Scientist: How does an antibody grip a surface that is greasy in one place and strongly charged in another? This site on ribonuclease VapC, from a Geodermatophilaceae bacterium, has a cluster of arginines (R22, R26, R27), two acids (E33, E36) and a run of small or oily residues from V64 to L76. Numbering is sequential along each chain.

The target sequence: MTRVLLDANVFLHAIGSDAVLRPACRRVLSMVEAGELVGEASALIVDEIVHVRNRRLGDRQQAVADGTAAAALCLLHPVAQEDVEAAMGLFVEAPRLQMRDAIHAAVARRYGLSVVLSRDRGFDGIPGLRRVDPADVEAIAALVAGSG

The starting antibody, heavy and light variable domains: VH: QVQLQQSDAELVKPGASVKISCKASGYTYTNLAMHWAKQKPEQGLEWIGYIPPFTGITKYNEKFKGKATLTADKSSSTAYMQLNSLTSEDSAVYFCKRQGIGHWGQGTTLTVSS VL: DIQMTQSPASLSVSVGETVTITCRASENTDMFLAWYQQKQGKSPQLLVYAGDNLADGVPSRFSGSGSGTQYSLKINSLQSEDFGSYYCQHGFFSPSTFGGGTRLEIK

The predicted pose of the binder on its target:
């Protein structure tokens, strides 16, 4: 079973309005639900989802419901001090990588994940991680087939 | 493997309350919301509500507010649904279901008989 | 809330026939649609997820299709074990909603 790190934006696009990314991210999340992929994430994605949804909706209860749904889908990993320290090193070396994404990458590496599902090219070039675009149907199919 | 084991069938009198359990195994209970559905004989499924054990913030179908109370016990990985003020209209099979698609409990038959 | 309208409510058909069941959503579901089979006295079992993906162990005579607001479940060359009830479901981030069901009976 192929294990993948889910970027918070996969969940946000699945409940957003982008005509391409919404159905693509919904399809990927349905594969995780069905057990075709093992979805994993750092616990920090809940913070990101709740923050973004609260700012967009102005509805704290709905923002928490959205973050709760994302947390319920995947295996959440704790973010330890060592992850933040490793993330700061990645952040200095990768000028396009945001600090929150550096934390996701650090957690992924500590838990032995080698694939991240994200549209954010800031994940490109991180040693030990391969970025796969959730809208890339062939690459997603290869991940599912490669687990079998 | 994910398994959802529900409590046994119940035969109760009108006006009583009942508490149906759903014990989860094979996944981390604290991350997954538990949904509940009602099915009367030869009828469709009605969604009752859900409880995410992580936050405990429940959401109910308006039809079932006041009828159903959802709770969860993280330490035993068990979700509960209490049904109050029972009538013959509450006679049904009740299912628990893990959030998302795929995994359902076996169902608990409730018979409300005078 | 998304409303799911499923048709037909029941069908009386013979083994070997081809059956199509439809589900219409009140809003675009963007493939967040699953199909379940329910045998009498049993819990629903997943057949199709994401509109057109077969779940593990489901025979190839089953197929899902559609997009947007219109989805179909097709059963080619119906077998005796295929009789039962069928439901569509929308829901992942929203409260789950189900279609009204289709009872498939032997003629």
């Amino acid at each position: 079973m192929t294990r993948v790190l889910l970027d918070a934006n996969v969940f946000l696009h699945a409940i957003g309005s982008d005509a391409v990314l919404r159905p693509a991210c919904r399809r990927v999340l349905s594969m995780v639900e069905a057990g075709e992929l093992v979805g994993e994430a750092s616990a920090l994605i809940v913070d990101e989802i709740v923050h973004v949804r609260n700012r967009r909706l102005g509805d704290r209860q709905q923002a928490v419901a959205d973050g709760t749904a994302a947390a319920a889908l995947c295996l959440l990993h704790p973010v330890a001090q060592e992850d933040v320290e490793a993330a700061m090193g990645l952040f200095v070396e990768a000028p396009r990588l945001q600090m929150r994404d550096a934390i996701h990458a650090a957690v992924a590496r500590r838990y032995g994940l080698s694939v991240v599902l994200s549209r954010d090219r800031g994940f490109d070039g991180i040693p030990g991680l391969r970025r796969v675009d959730p809208a890339d149907v062939e690459a997603i199919a290869a991940l599912v087939a490669g687990s079998g | 493997q994910v398994q959802l084991q529900q409590s046994d069938a119940e035969l109760v009198k009108p006006g009583a309350s009942v508490k149906i359990s759903c014990k989860a195994s094979g996944y981390t209970y604290t991350n997954l919301a538990m949904h509940w559905a009602k099915q009367k004989p030869e009828q469709g499924l009605e969604w009752i509500g859900y409880i995410p054990p992580f936050t405990g913030i429940t959401k109910y179908n308006e039809k079932f507010k006041g009828k159903a109370t959802l709770t969860a016990d993280k330490s035993s990985s068990t979700a509960y649904m209490q049904l109050n003020s029972l009538t013959s209209e509450d006679s049904a099979v009740y299912f628990c279901k893990r959030q998302g698609i795929g995994h359902w409990g076996q169902g608990t038959t409730l018979t409300v008989s005078s | 809330d998304i409303q799911m309208t499923q048709s037909p409510a029941s069908l009386s058909v013979s083994v070997g026939e081809t059956v199509t069941i439809t589900c219409r959503a009140s809003e675009n579901t963007d493939m967040f649609l699953a199909w379940y089979q329910q045998k009498q006295g049993k819990s629903p079992q997943l057949l199709v997820y994401a509109g057109d993906n077969l779940a593990d162990g489901v025979p190839s005579r089953f197929s899902g299709s559609g997009s947007g607001t219109q989805y179909s479940l097709k059963i080619n060359s119906l077998q005796s074990e295929d009789f039962g009830s069928y439901y569509c479901q929308h829901g992942f981030f929203s409260p789950s909603t189900f279609g009204g069901g289709t009872r498939l009976e032997i003629k």

Colleague: In the starting model, the light chain does most of the work. Its D30 pairs with R22 and its D52 with R27, while F92 and F93 cover oily ground around L73 and A69. The heavy chain adds P52 on T68 and I57 on V64. Remember that every structure and verdict here is a prediction model's reading of the interface, not a laboratory measurement.

Scientist: Start with the third heavy-chain CDR loop. What does heavy-chain I101→Y do, swapping an aliphatic side chain for a larger aromatic one?

Colleague: It is predicted to be deleterious, so the starting design remains the parent. I101 only grazes target E33 and A34, and the model finds no reliable placement for the mutant. Perhaps the bulkier ring is hard to fit there.

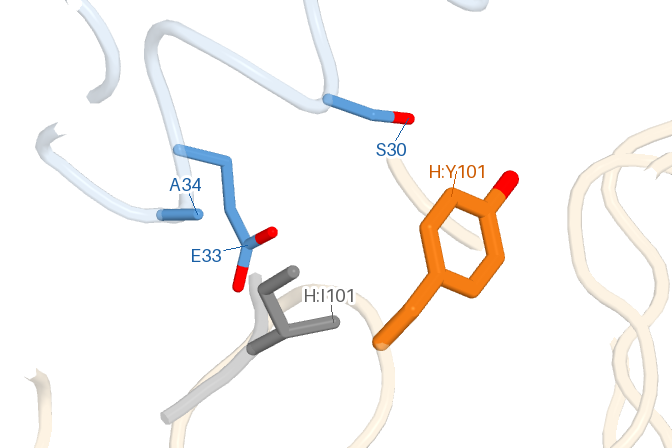
Close-up of heavy-chain I101→Y, with the old side chain gray, the new one orange and target residues S30, E33 and A34 blue. The close-ups each come from a single predicted structure, whose polar contacts are dashed; some don't hold up in repeat predictions, and the text doesn't count them.

Scientist: Now two light-chain edits together, D52→Y/F92→M, in the second and third CDR loops.

Colleague: Deleterious, according to the prediction, and the parent stays. D52 forms a salt bridge with target R27, and F92 lies against E33 and L73. The mutant has no trustworthy pose. Tyrosine cannot replace the acid's charge, which may matter, but the pair doesn't separate the two effects.

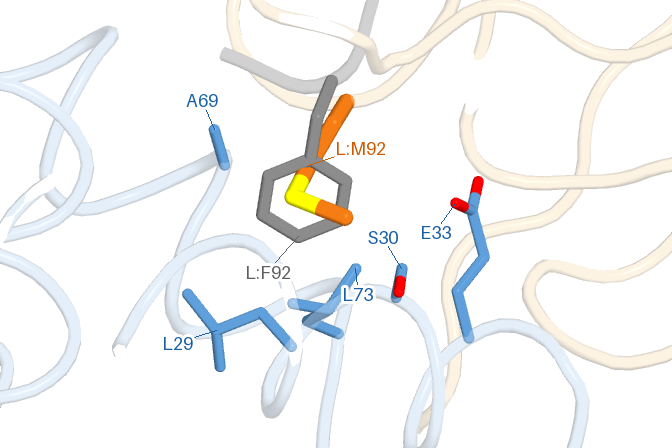
Close-up of light-chain F92→M, with target residues L29, S30, E33, A69 and L73.

Scientist: What about light-chain D30→I/Y49→K/F92→M? That removes an acid, adds a base and replaces a ring.

Colleague: This mutant too is predicted to be deleterious, leaving the parent unchanged. D30 pairs with target R22 and also touches P23; Y49 covers S30, M31, A34 and E36; F92 sits on E33 and L73. None of these contacts can be placed with confidence in the mutant. Isoleucine offers R22 no charge, a plausible part of the loss, though three edits came at once.

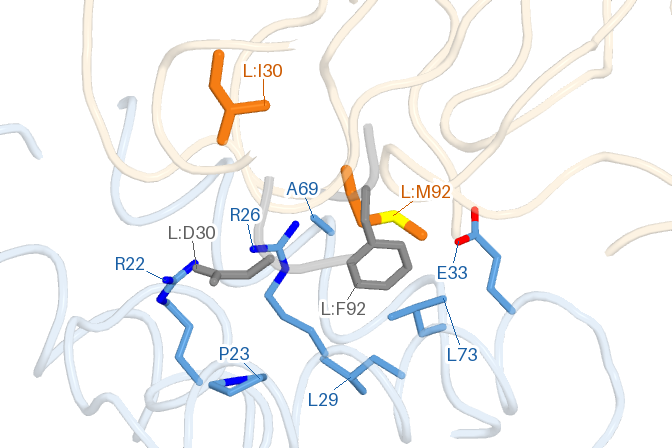
Close-up of light-chain D30→I and F92→M, with target residues R22, P23, R26, L29, E33, A69 and L73.

Scientist: Take heavy-chain L32→S with light-chain D30→K/N53→G. The first is in heavy-chain CDR1, the others in light-chain CDR1 and CDR2.

Colleague: The prediction is deleterious, and the parent holds. Lysine would put a positive charge where D30 meets the positive R22, so repulsion is a reasonable suspicion. The mutant also gives up N53's hydrogen bond to R27 and L32's light touch on A72 and L73. With no dependable pose, the shares can't be divided.

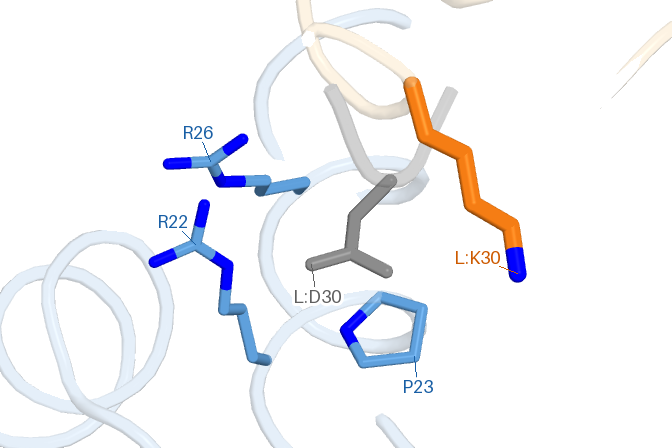
Close-up of light-chain D30→K laid onto the earlier design's pose, with target residues R22, P23 and R26.

Scientist: Then a single edit in heavy-chain CDR2, Y50→L?

Colleague: Also predicted to be deleterious; the parent is kept. Y50 makes only slight contact with target A65, and the mutant's binding pose is uncertain. That small contact doesn't explain the result.

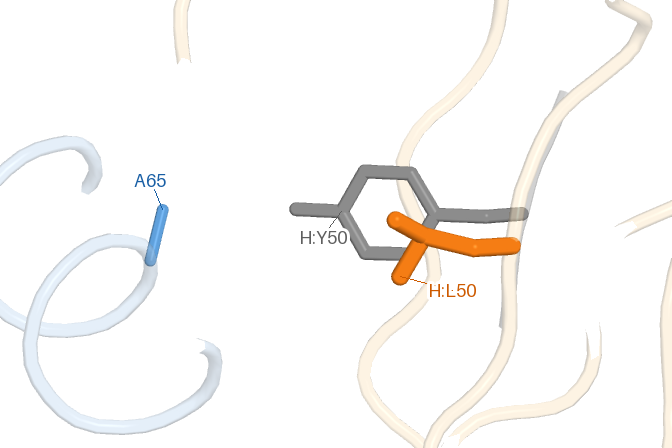
Close-up of heavy-chain Y50→L laid onto the earlier design's pose, with target residue A65.

Scientist: Light-chain D30→Y/F92→L trades the acid for an aromatic and phenylalanine for a smaller oily residue. Does that work?

Colleague: No, the pair is predicted to be deleterious, and the parent doesn't change. D30's salt bridge with R22 is again at stake, along with F92's contacts to E33 and L73. Tyrosine is uncharged, so it can't restore the ionic pairing. The model gives no firm pose, and F92→L may contribute.

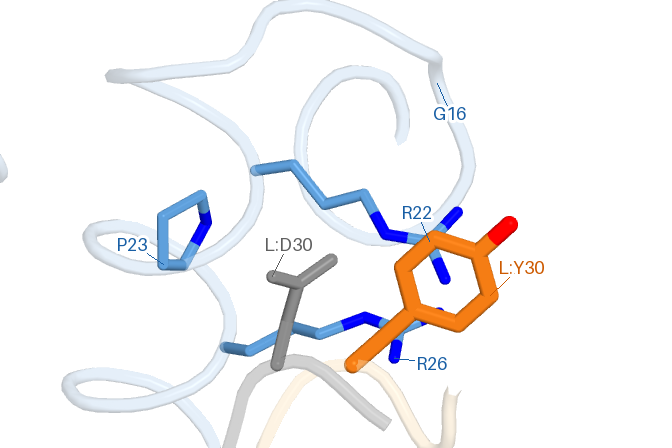
Close-up of light-chain D30→Y laid onto the earlier design's pose, with target residues G16, R22, P23 and R26.

Scientist: Back to heavy-chain CDR3, with one methyl group added: G100→A.

Colleague: This edit is predicted to be beneficial, and the mutant becomes the new parent. G100 only brushes target E33, whereas A100's backbone hydrogen-bonds to it. Alanine is less flexible than glycine, which may steady the loop. Elsewhere, heavy-chain T55 gains contact with T68, while light-chain N28 loses its backbone hydrogen bond to R22 and F93 its contact with L29.

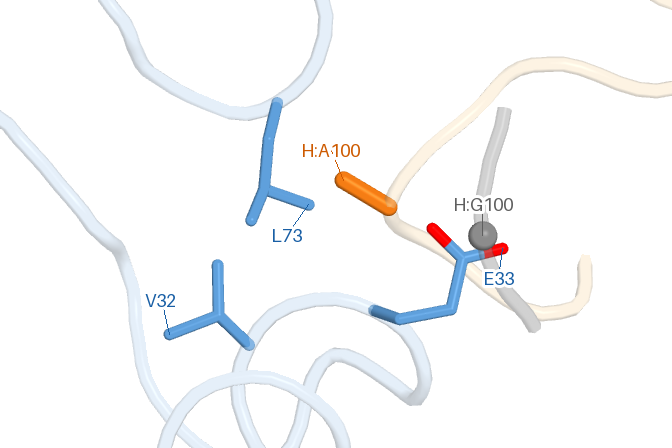
Close-up of heavy-chain G100→A, the old binder laid onto the new pose, with target residues V32, E33 and L73.

Scientist: On that parent, what happens with light-chain D30→Y/Y49→L?

Colleague: The mutant is predicted to be deleterious, so A100 carries on in an otherwise unchanged parent. D30 pairs with R22 and touches R26; Y49 covers S30, M31, A34 and E36. Neither replacement has a confident position. Losing the negative charge beside the arginines is a likely factor, but Y49→L is not ruled out.

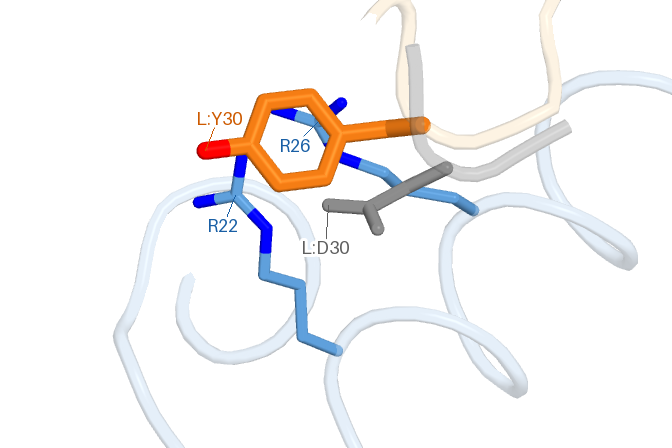
Close-up of light-chain D30→Y laid onto the earlier design's pose, with target residues R22 and R26.

Scientist: Suppose heavy-chain A100→G is combined with light-chain F92→L. The first reverses the edit just adopted.

Colleague: The combination is predicted to be deleterious, and the parent keeps A100 and F92. G100 loses the backbone hydrogen bond to E33 and merely skims E33 and G35. L92 touches the same residues as F92 did: L29, E33 and L73. The reversal is therefore the likelier cause, though the pair can't prove it.

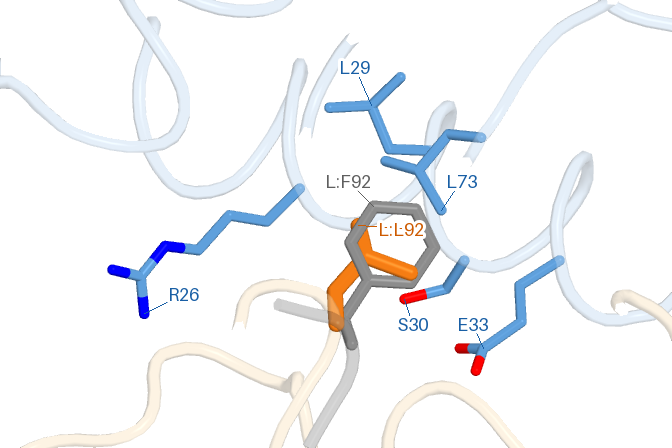
Close-up of light-chain F92→L, with target residues L29, R26, S30, E33 and L73.

Scientist: Light-chain D56→E/F92→L, then: a longer acid in CDR2, plus that same leucine?

Colleague: Predicted to be neutral, so neither edit is carried forward. E56 gains a backbone hydrogen bond to target E36, but its negative side chain lies near that residue's like charge; the two may offset each other. L92 again keeps the contacts of F92.

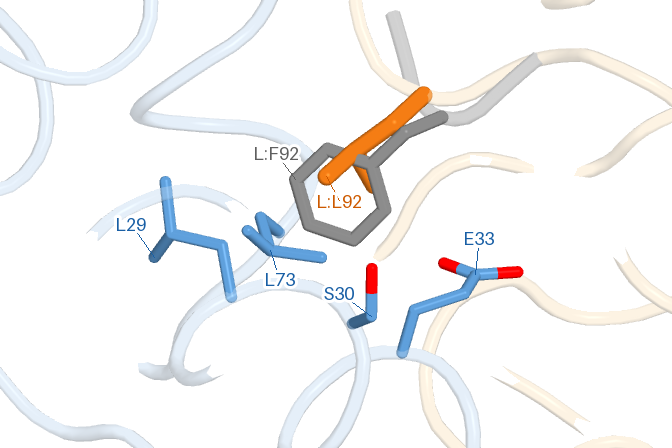
Close-up of light-chain F92→L, with target residues L29, S30, E33 and L73.

Scientist: And the neighbouring phenylalanine, light-chain F93→L, by itself?

Colleague: The predicted effect is neutral, and the parent keeps F93. The phenylalanine rests on F11, I15 and A69; leucine retains F11 and A69, while heavy-chain L32 picks up C74. Both side chains are oily, which fits an even result.

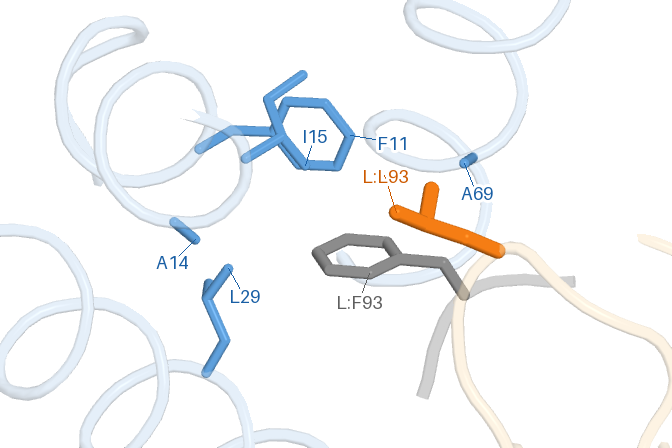
Close-up of light-chain F93→L, with target residues F11, A14, I15, L29 and A69.

Scientist: Next, light-chain T29→I/M31→Y/F92→L, two edits in CDR1 and one in CDR3.

Colleague: Together they are predicted to be beneficial, and all three enter the parent. I29 keeps the backbone hydrogen bond to R26, and L92 keeps its predecessor's contacts. M31 barely reached R27 and S30, but Y31 lies against P23 and R27, where an aromatic ring can suit an arginine. The heavy chain gains too: Y29 on L75, L32 on C74, and a backbone-to-backbone hydrogen bond from A33 to A72. Light-chain F32 loses S30. No single edit can claim the gain.

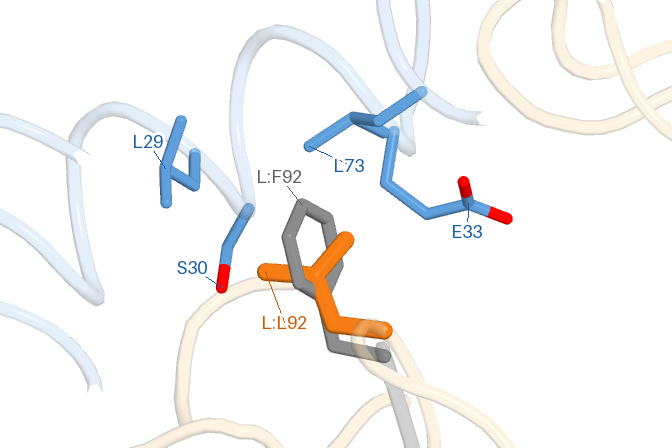
Close-up of light-chain F92→L, with target residues L29, S30, E33 and L73.

Scientist: Would light-chain D30→L/F32→L make the arginine side of the site greasier to any advantage?

Colleague: Quite the opposite: it is predicted to be strongly deleterious, and the parent is untouched. D30 pairs with R22 and touches R26, which F32 also covers. The mutant has no credible pose. Leucine has neither charge nor aromatic ring to offer an arginine, a likely reason, though the two losses can't be weighed separately.

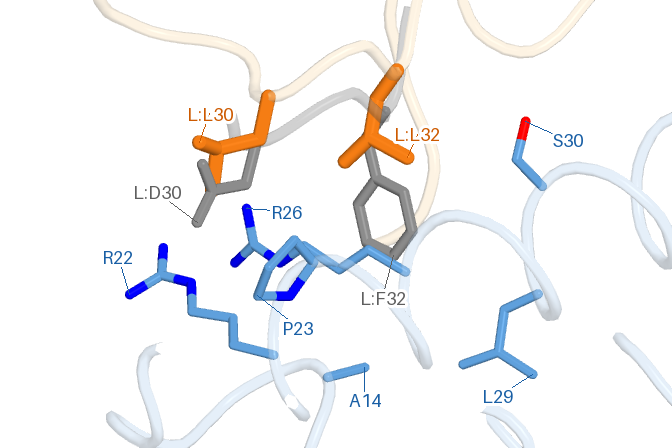
Close-up of light-chain D30→L and F32→L, with target residues A14, R22, P23, R26, L29 and S30.

Scientist: What of heavy-chain G102→S with light-chain S94→L, one edit in each CDR3?

Colleague: Beneficial, by the prediction, and both join the parent. The contacts explain little of it. G102 grazes E33 and A34, while S102 grazes only A34; L94 lightly touches I15 and R26, where S94 had no steady contact.

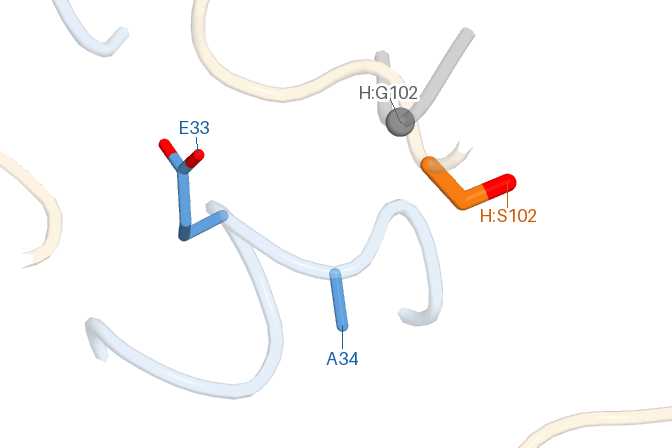
Close-up of heavy-chain G102→S, with target residues E33 and A34.

Scientist: Heavy-chain Q99→A/I101→S shrinks two side chains flanking A100. How does it fare?

Colleague: The mutant is predicted to be beneficial and becomes the parent. Q99's hydrogen bond to E33 and its packing on L73 give way to A99's faint contacts with E33, A72 and L73. In exchange, S101 forms a backbone-to-backbone hydrogen bond with E33, which I101 only grazed. Smaller side chains may let the loop come closer, but the edits aren't separated.

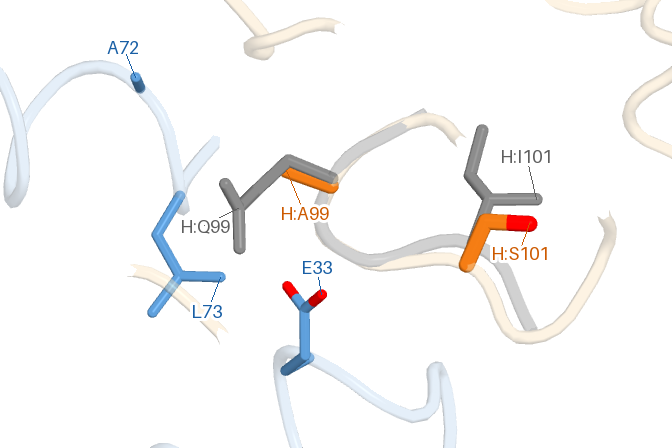
Close-up of heavy-chain Q99→A and I101→S, with target residues E33, A72 and L73.

Scientist: Does light-chain F93→L behave differently on this parent?

Colleague: It is predicted to be neutral here as well, so F93 stays. F93 touches L29, A69 and L73; L93 shifts to F11, I15 and A69. Light-chain L92 gains L73, while heavy-chain P52 loses A72. One oily side chain again seems to stand in for another.

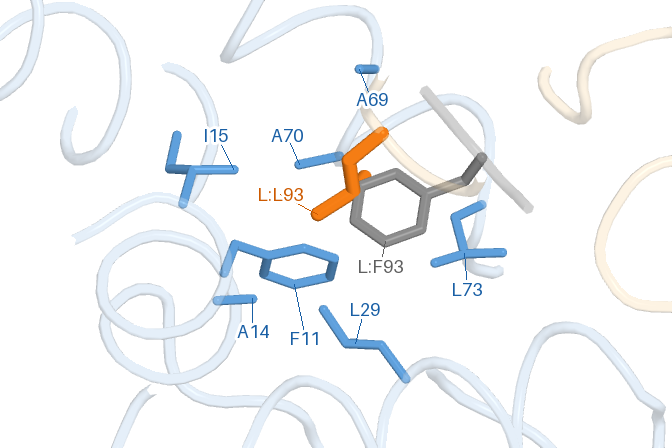
Close-up of light-chain F93→L, with target residues F11, A14, I15, L29, A69, A70 and L73.

Scientist: So which design comes out on top?

Colleague: The parent from the heavy-chain Q99→A/I101→S step, predicted to be far better than the start. It also carries heavy-chain G100→A/G102→S and light-chain T29→I/M31→Y/F92→L/S94→L.

The overall best design: VH: QVQLQQSDAELVKPGASVKISCKASGYTYTNLAMHWAKQKPEQGLEWIGYIPPFTGITKYNEKFKGKATLTADKSSSTAYMQLNSLTSEDSAVYFCKRAASSHWGQGTTLTVSS VL: DIQMTQSPASLSVSVGETVTITCRASENIDYFLAWYQQKQGKSPQLLVYAGDNLADGVPSRFSGSGSGTQYSLKINSLQSEDFGSYYCQHGLFLPSTFGGGTRLEIK

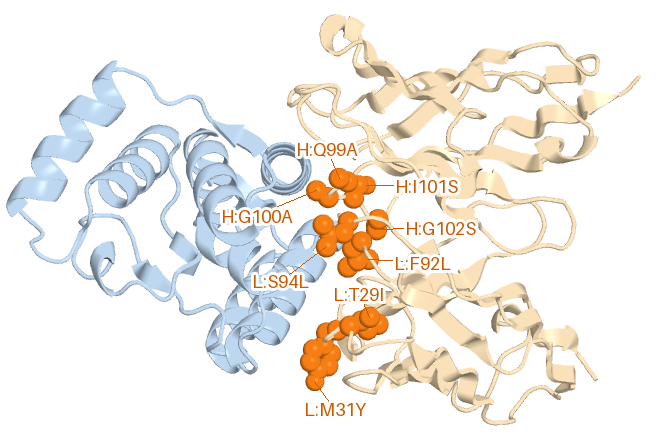
The whole final complex, target pale blue and binder pale orange, with side chains that differ from the start as orange spheres.

Scientist: What, then, does this target want from a binder?

Colleague: The predictions favor negative charge facing the arginines. Light-chain D30 pairs with R22, and every mutant replacing it, with isoleucine, lysine, tyrosine or leucine, is predicted to be deleterious, though always alongside other edits. D52 does the same for R27, on the evidence of one paired trial. Aromatics suit the ground beside them: F32 on R26, and Y31 on P23 and R27.

The oily patch is more forgiving. Light-chain 93 accepts phenylalanine or leucine equally, and leucine at 92 keeps the contacts of phenylalanine. Y49 is best left alone, with the caution that it changed only alongside D30.

On the heavy chain, CDR1 lines A72 to L75 through Y29, L32 and A33. CDR3 should stay compact around E33: alanine at 100 beats glycine when tested alone, tyrosine at 101 is unfavorable, and serine there does well together with Q99→A. K97 supplies a positive partner for E33, and Y50 is worth keeping, although its contacts don't show why.

Avoid, then, greasy or positive replacements for D30 and bulk at heavy-chain 101. Treat light-chain D56, close to the like charge of E36, as an open question: only glutamate was tried there, with no clear gain.